Designing a minibinder against a dipteran RIIa domain-containing protein

The surface that the binder covers on this RIIa domain-containing protein from Diptera is mostly helical, with leucine, isoleucine, valine and cysteine side chains lying among charged and polar ones. The binder is a 94-residue helical miniprotein. All structures and outcomes here are computed, not measured.

Target sequence: MSYMMAKTLEEQSLRECEHYIQTHGIQRVLKDCIVQLCVCRPENPVQFLRQYFQKLERVSPTSL

Starting binder: PKLSAEQLIELFIARADREAERYKPQIEEFERAVAENGGELDYENYSDEEMKIPALYLFLQAKRSRSSSISARIVLLIFALYLFSVSEQDEDNQ

Co-folded model of the target and the binder:
């Protein structure tokens, strides 16, 4: 009984995550990020990702 | 009732591990192709299905770093989340 409920809970949680990813276009963001990791191959991937997402937040070229 | 964030992270990582075992020959071929081409692969034109293999390769590299910091876990999760999103789109194949 509890094994079957645990599997159903996992499936529900994964569907909710998929919906969130699709609704906010996160798959594209993650793909582009991974592409840049493959192209640049930074020595420190964590620092690269921090800077990458900081740049992504600053989309406006006229920010003040 | 919902899974905790830690339980979800473990599920994504476990799925990525199974995918890495399933596609191990392709991951090894990709690694050789990168070495042979000096890294000049056209990643920017890869489809999501084609990006699965580079993402699995990077996921395995992130696991091998053995860092337990929160930042390292976030990097690992980025790869696992992308792999999850690609797999769910392709589940029509039986």
């Amino acid at each position: 009984m509890s094994y079957m409920m645990a599997k159903t809970l996992e499936e529900q949680s994964l569907r909710e995550c998929e919906h969130y990813i699709q609704t906010h276009g996160i798959q594209r963001v993650l793909k582009d990020c991974i592409v840049q990791l493959c192209v640049c191959r930074p020595e420190n991937p964590v620092q690269f990702l921090r800077q990458y997402f900081q740049k992504l937040e600053r989309v406006s070229p006229t920010s003040l | 009732p919902k899974l905790s964030a830690e339980q979800l992270i473990e599920l994504f990582i476990a799925r990525a591990d199974r995918e890495a075992e399933r596609y191990k020959p392709q991951i090894e071929e990709f690694e050789r192709a990168v070495a042979e081409n000096g890294g000049e692969l056209d990643y920017e034109n890869y489809s999501d299905e084609e990006m699965k293999i580079p993402a699995l390769y990077l996921f395995l590299q992130a696991k091998r770093s053995r860092s337990s910091s929160i930042s390292a876990r976030i990097v690992l999760l980025i790869f696992a989340l992308y792999l999850f999103s690609v797999s769910e789109q392709d589940e029509d194949n039986q």

Each trial makes substitutions in the incumbent, the best binder design so far, and is judged against it. Substitutions carry forward only when a trial yields a new incumbent.

Problem: What does F84A, in helix 3, do to the starting design?

Solution: It is predicted to diminish binding. Phe84 rests against target Leu14, Cys17, Glu18 and Ile21, and with alanine the binder cannot be placed reliably. A methyl group probably leaves this largely nonpolar patch uncovered.

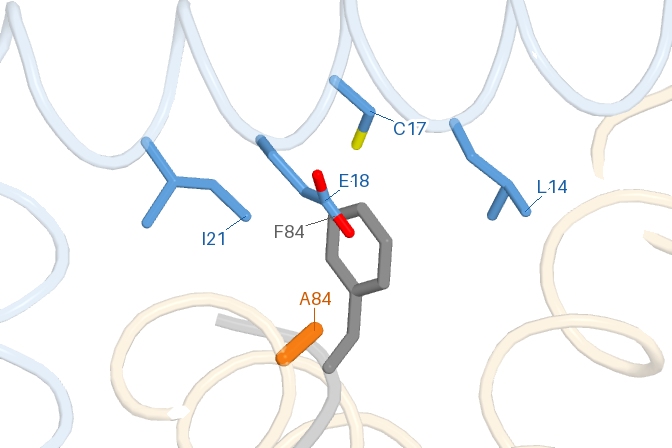
F84A, with the old side chain gray, the new one orange, and target Leu14, Cys17, Glu18 and Ile21 blue. These views use one predicted model apiece and draw its polar contacts as dashes; the text goes by what most predictions agree on, which may be fewer bonds.

Problem: How does L3W+L8I, in the opening loop and helix 1, fare?

Solution: The result is a poorer predicted binder, with an uncertain placement. Leu3 ordinarily meets target Leu9, Glu10 and Ser13, while binder Leu8 meets target Cys17. Either tryptophan's bulk or isoleucine's branching could spoil the fit.

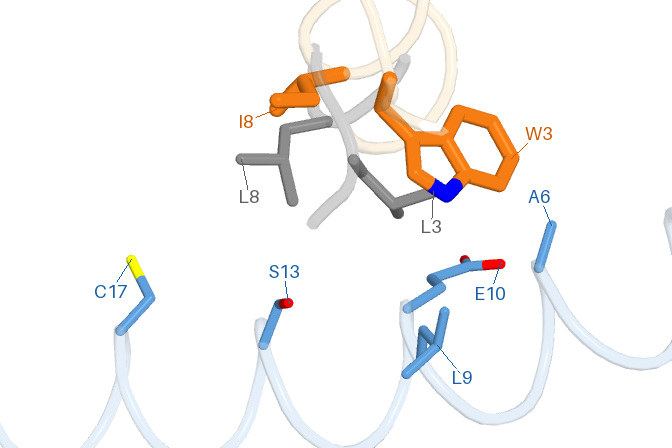
L3W+L8I with target Ala6, Leu9, Glu10, Ser13 and Cys17.

Problem: What follows from adding a negative charge to helix 2 with S65E?

Solution: Predicted binding is about the same. Neither side chain keeps contact with the target, which may explain the tolerance, although binder Leu11 and Tyr43 pick up target Leu14 and Val39, respectively.

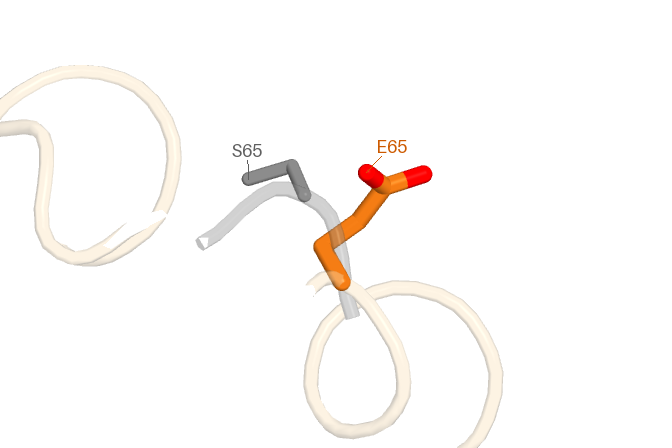
S65E, with no target residue near enough to draw.

Problem: How does the design respond to A55I, also in helix 2?

Solution: It becomes a far poorer predicted binder. Ala55 only grazes target Ile34, and isoleucine leaves no dependable model of the complex. There may be room here only for a small side chain.

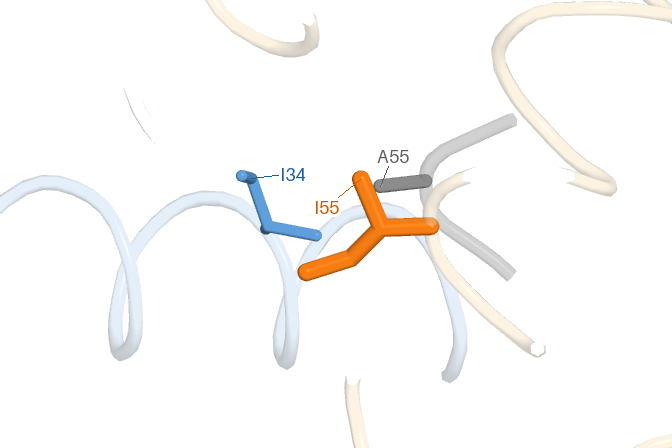
A55I beside target Ile34.

Problem: What comes of E44D+S47D, in the loop before helix 2?

Solution: The pair is predicted to diminish binding, and the binder's position becomes unclear. In the incumbent, Glu44 brushes target Val35 and Gln36, and Ser47 brushes target Lys31. Such faint contacts do not explain the loss.

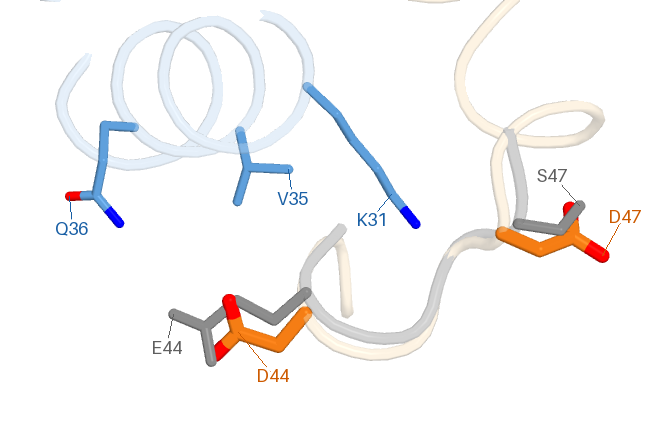
E44D+S47D with target Lys31, Val35 and Gln36.

Problem: What is the effect of K2Y+Y82F, in the opening loop and helix 3?

Solution: Predicted binding hardly moves. Binder position 2 trades a salt bridge with target Glu16 for packing against it. Phe82 keeps tyrosine's contacts with target Gln27, Leu30, Lys31 and Ile34, while binder Tyr43 loses target Val35.

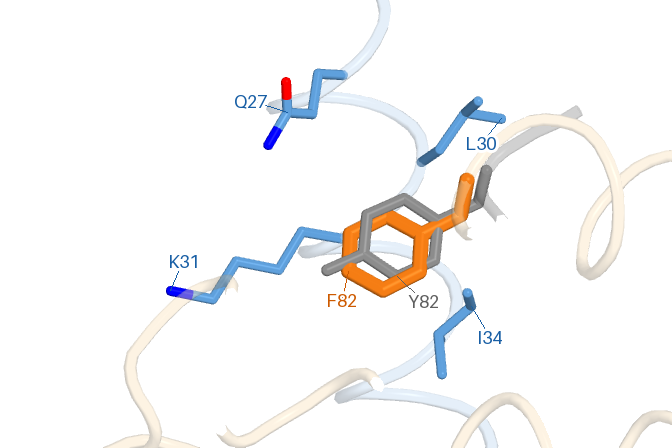
Y82F among target Gln27, Leu30, Lys31 and Ile34.

Problem: Where does P54R+F79M, in helices 2 and 3, leave the design?

Solution: It is a much poorer predicted binder, with no trustworthy bound arrangement. Pro54 lightly touches target Cys38, and binder Phe79 lies against target Ile34 and Leu37. A bulky charge near nonpolar surface could be responsible, as could the missing ring.

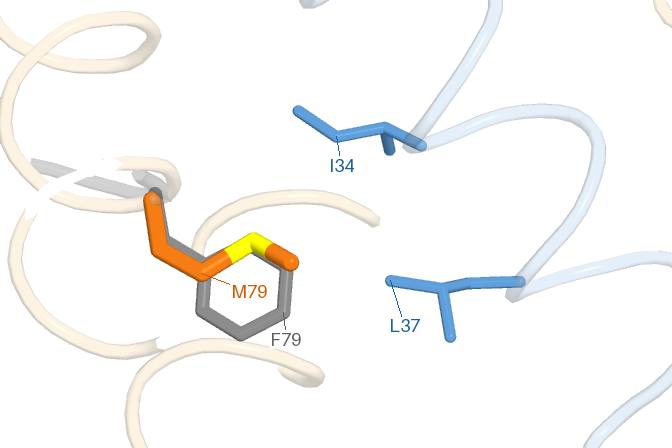
F79M beside target Ile34 and Leu37.

Problem: What happens with I78A, in helix 3?

Solution: This substitution is predicted to diminish binding. Ile78 leans on target Phe53, whereas the alanine variant has no clear docking position. Alanine is probably too short to supply that hydrophobic contact.

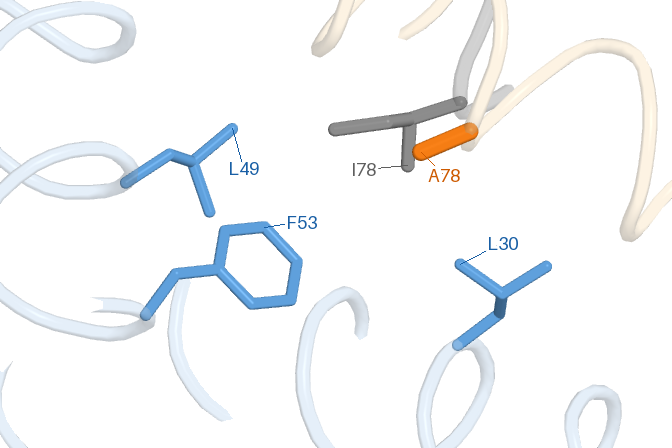
I78A with target Leu30, Leu49 and Phe53.

Problem: What happens with L11V, in helix 1?

Solution: It is predicted to boost binding and gives a new incumbent. Leu11 lies against target Glu10, but valine meets target Leu14, plausibly a better partner for a hydrocarbon side chain. Binder Asp48 also gains packing against target Lys31.

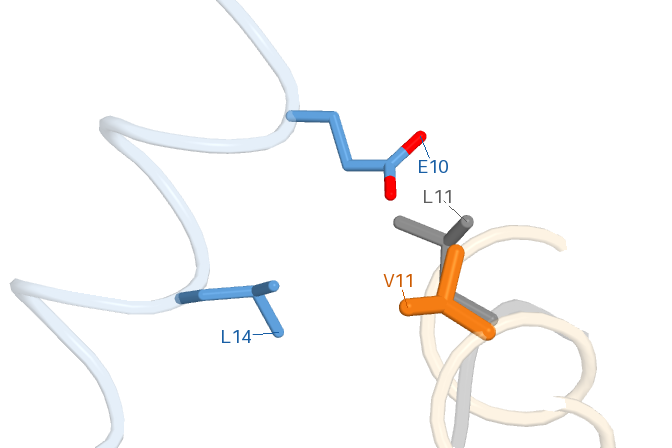
L11V with target Glu10 and Leu14.

Problem: How does Y43I+F79W, in the loop before helix 2 and in helix 3, compare?

Solution: It is predicted to diminish binding sharply, and no convincing complex emerges. Tyr43 covers target Val35 and Cys38, and binder Phe79 covers target Ile34 and Leu37. Isoleucine may cover too little or tryptophan may crowd its site; this trial cannot separate them.

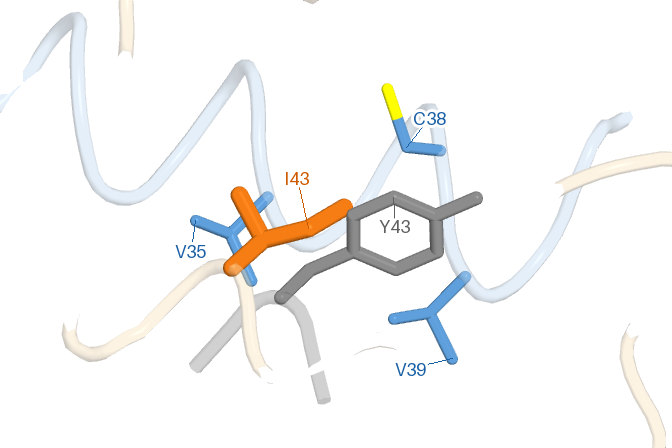
Y43I with target Val35, Cys38 and Val39.

Problem: What does S71E, in helix 3, do?

Solution: Predicted binding is essentially unchanged. Serine and glutamate both touch target Val46, perhaps with the new charge pointing toward solvent.

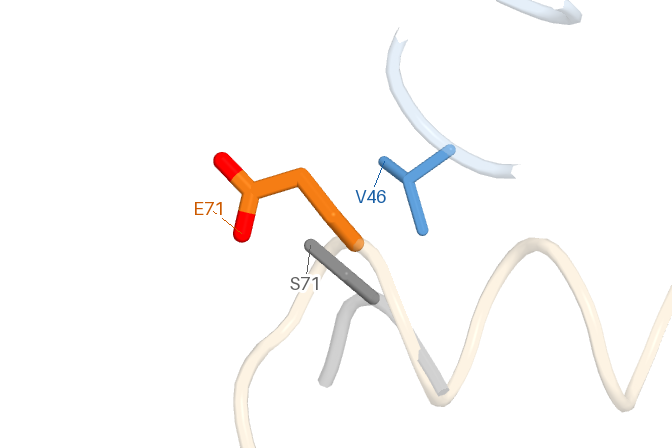
S71E beside target Val46.

Problem: How does the loop substitution E44D fare alone?

Solution: It makes a poorer predicted binder. Glutamate skims target Val35 and Gln36, while the shorter aspartate skims only Val35, and binder Leu58 gains target Cys38. These small shifts explain little, though aspartate might favor a different loop shape.

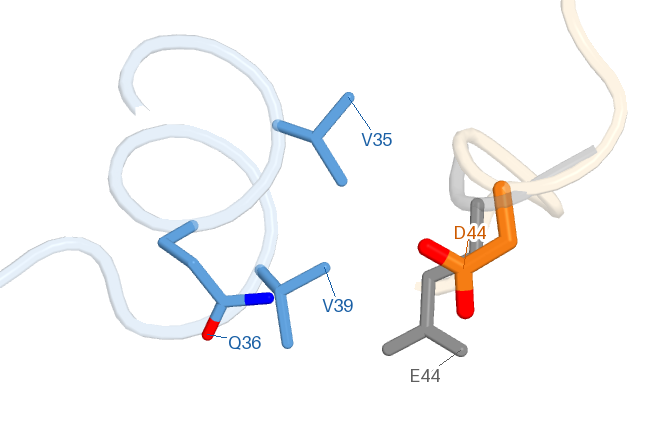
E44D with target Val35, Gln36 and Val39.

Problem: What results from E88I+E91R, near the end of helix 3?

Solution: This is a better predicted binder and becomes the incumbent. Glu88 holds a negative charge close to target Glu18; isoleucine keeps the packing without that charge. Arg91 forms a salt bridge with the same target glutamate, where Glu91 has no lasting contact. Trading repulsion for attraction probably helps, though neither substitution is tested alone. Elsewhere, binder Asp48 gains a salt bridge with target Arg28, and binder Phe84 loses target Cys17.

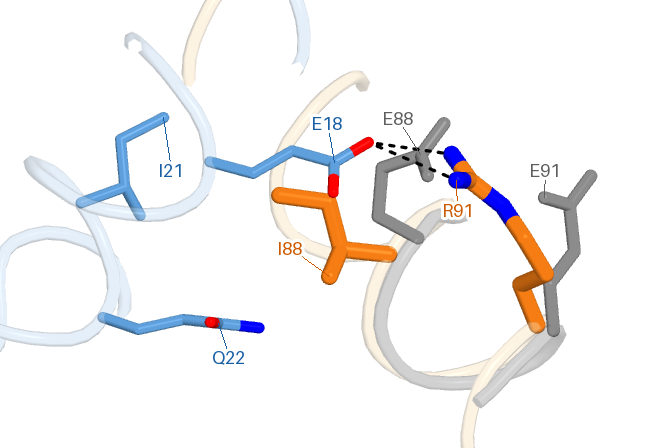
E88I+E91R with target Glu18, Ile21 and Gln22.

Problem: How does I78T, in helix 3, affect this incumbent?

Solution: Threonine is predicted to diminish binding. It gives up isoleucine's contact with target Phe53 and only grazes target Leu30 and Leu49, although binder Leu3 gains a backbone hydrogen bond to target Ser13. Together with I78A, this suggests a need for nonpolar bulk.

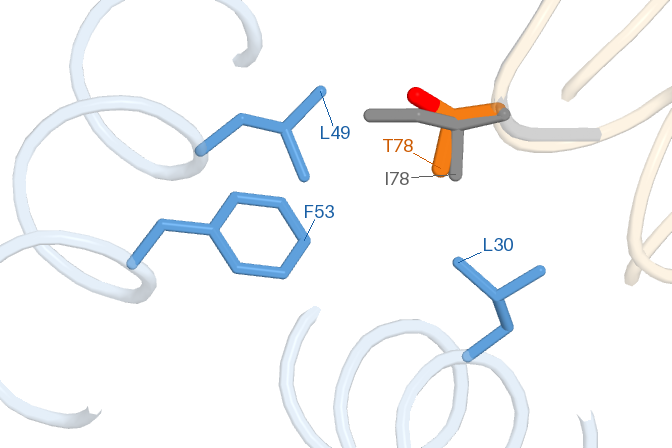
I78T with target Leu30, Leu49 and Phe53.

Problem: What about V75L, one helical turn away?

Solution: Leucine is predicted to boost binding and is carried forward. In the outgoing incumbent, Val75 meets target Leu49; leucine instead reaches target Pro45 and Val46, perhaps filling this hydrophobic area better. Binder Ile78 gains target Ile34, and binder Leu3 gains the backbone hydrogen bond to target Ser13. Meanwhile, binder Asp48 loses its salt bridges with target Arg28 and Lys31.

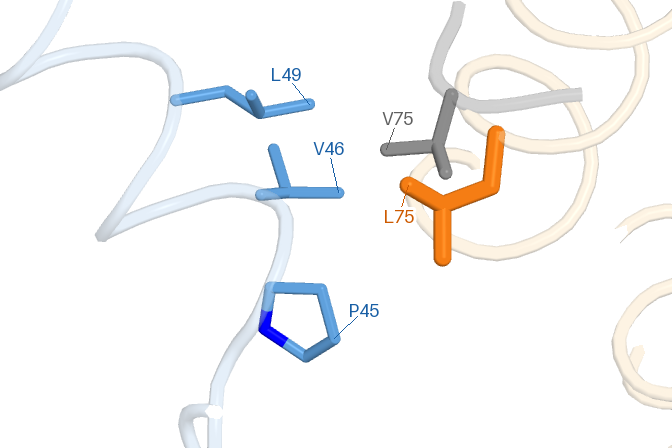
V75L with target Pro45, Val46 and Leu49.

Problem: What does Y82F, in helix 3, do by itself?

Solution: Predicted binding stays about level. The ring keeps target Leu30, Lys31 and Ile34 but loses Gln27, so the hydroxyl seems dispensable. Binder Asp48 regains its salt bridge with target Lys31, while binder Glu44 slips off target Val35.

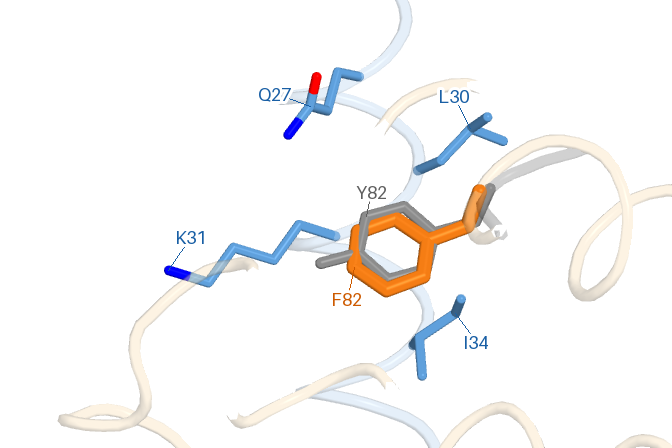
Y82F with target Gln27, Leu30, Lys31 and Ile34.

Problem: How does E44D+Q89A, pairing the loop substitution with one in helix 3, turn out?

Solution: The variant is a poorer predicted binder. Glu44 now rests on target Val35, which aspartate scarcely reaches, and alanine removes the hydrogen bond from Gln89 to target Gln27. Binder Asp48 recovers its salt bridge with target Lys31. Since E44D alone is unfavorable, the cost of Q89A is unknown.

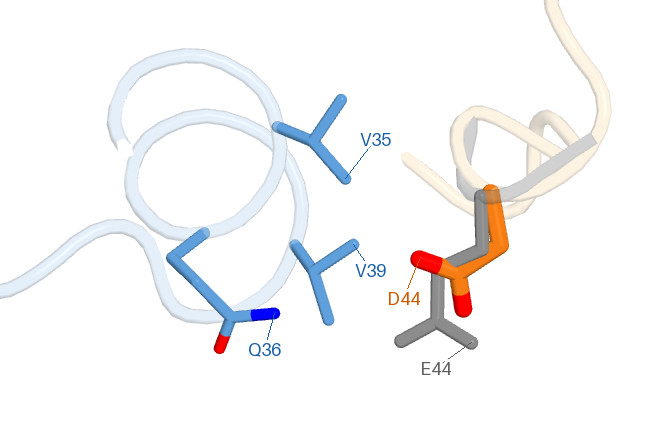
E44D near target Val35, Gln36 and Val39.

Problem: What follows from reversing a loop charge with E40R?

Solution: There is no appreciable change in predicted binding. Neither side chain engages the target steadily, so the charge probably matters little.

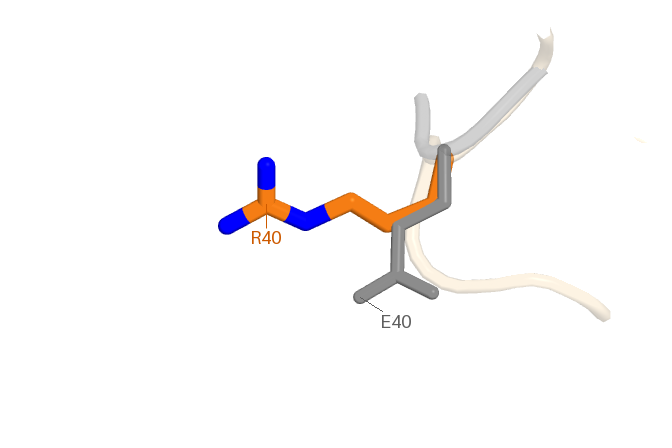
E40R, with no target residue near enough to draw.

Problem: What is the effect of Y82G, in helix 3?

Solution: It is predicted to diminish binding greatly. Tyr82 spans target Gln27, Leu30, Lys31 and Ile34, and with glycine the binder has no reliable placement. Because phenylalanine is tolerated, losing the ring is the likely cause, though glycine may also loosen the helix.

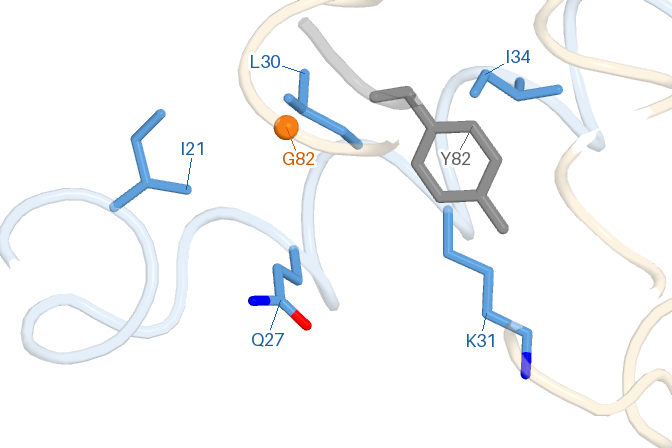
Y82G with target Ile21, Gln27, Leu30, Lys31 and Ile34.

The best design overall carries L11V+V75L+E88I+E91R. It is a far better predicted binder than the starting design, and its interface is modelled with confidence.

Final binder: PKLSAEQLIEVFIARADREAERYKPQIEEFERAVAENGGELDYENYSDEEMKIPALYLFLQAKRSRSSSISARILLLIFALYLFSVSIQDRDNQ

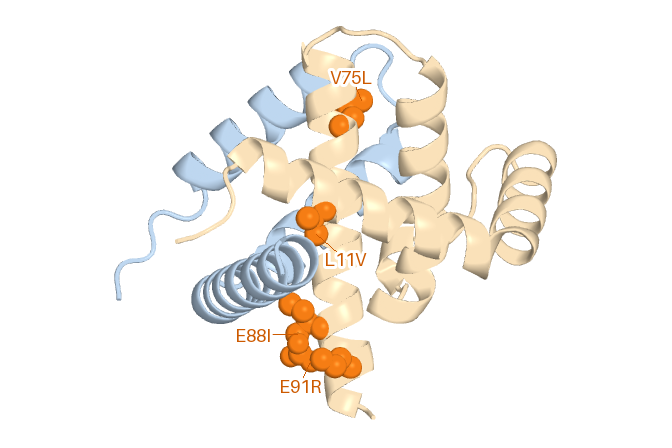
The final complex, with the target pale blue, the binder pale orange and the substituted side chains as orange spheres.

The predictions favor a binder whose helix 3 presents a broad hydrophobic face. That means leucine at 75 for target Pro45 and Val46, isoleucine at 78, an aromatic ring at 82 for target Leu30, Lys31 and Ile34, and phenylalanine at 84 for target Leu14 and Ile21. In helix 1, they prefer valine to leucine at 11. Opposite target Glu18, they prefer the binder pair Ile88 and Arg91 to two glutamates. Binder Leu3, Leu8, Tyr43 and Phe79 also line the interface and seem worth keeping, though the evidence comes only from paired substitutions.

The predictions disfavor cutting binder positions 78, 82 or 84 down to small residues, enlarging Ala55 to isoleucine and shortening Glu44 to aspartate. The charge changes tried at binder positions 40, 65 and 71 make little predicted difference.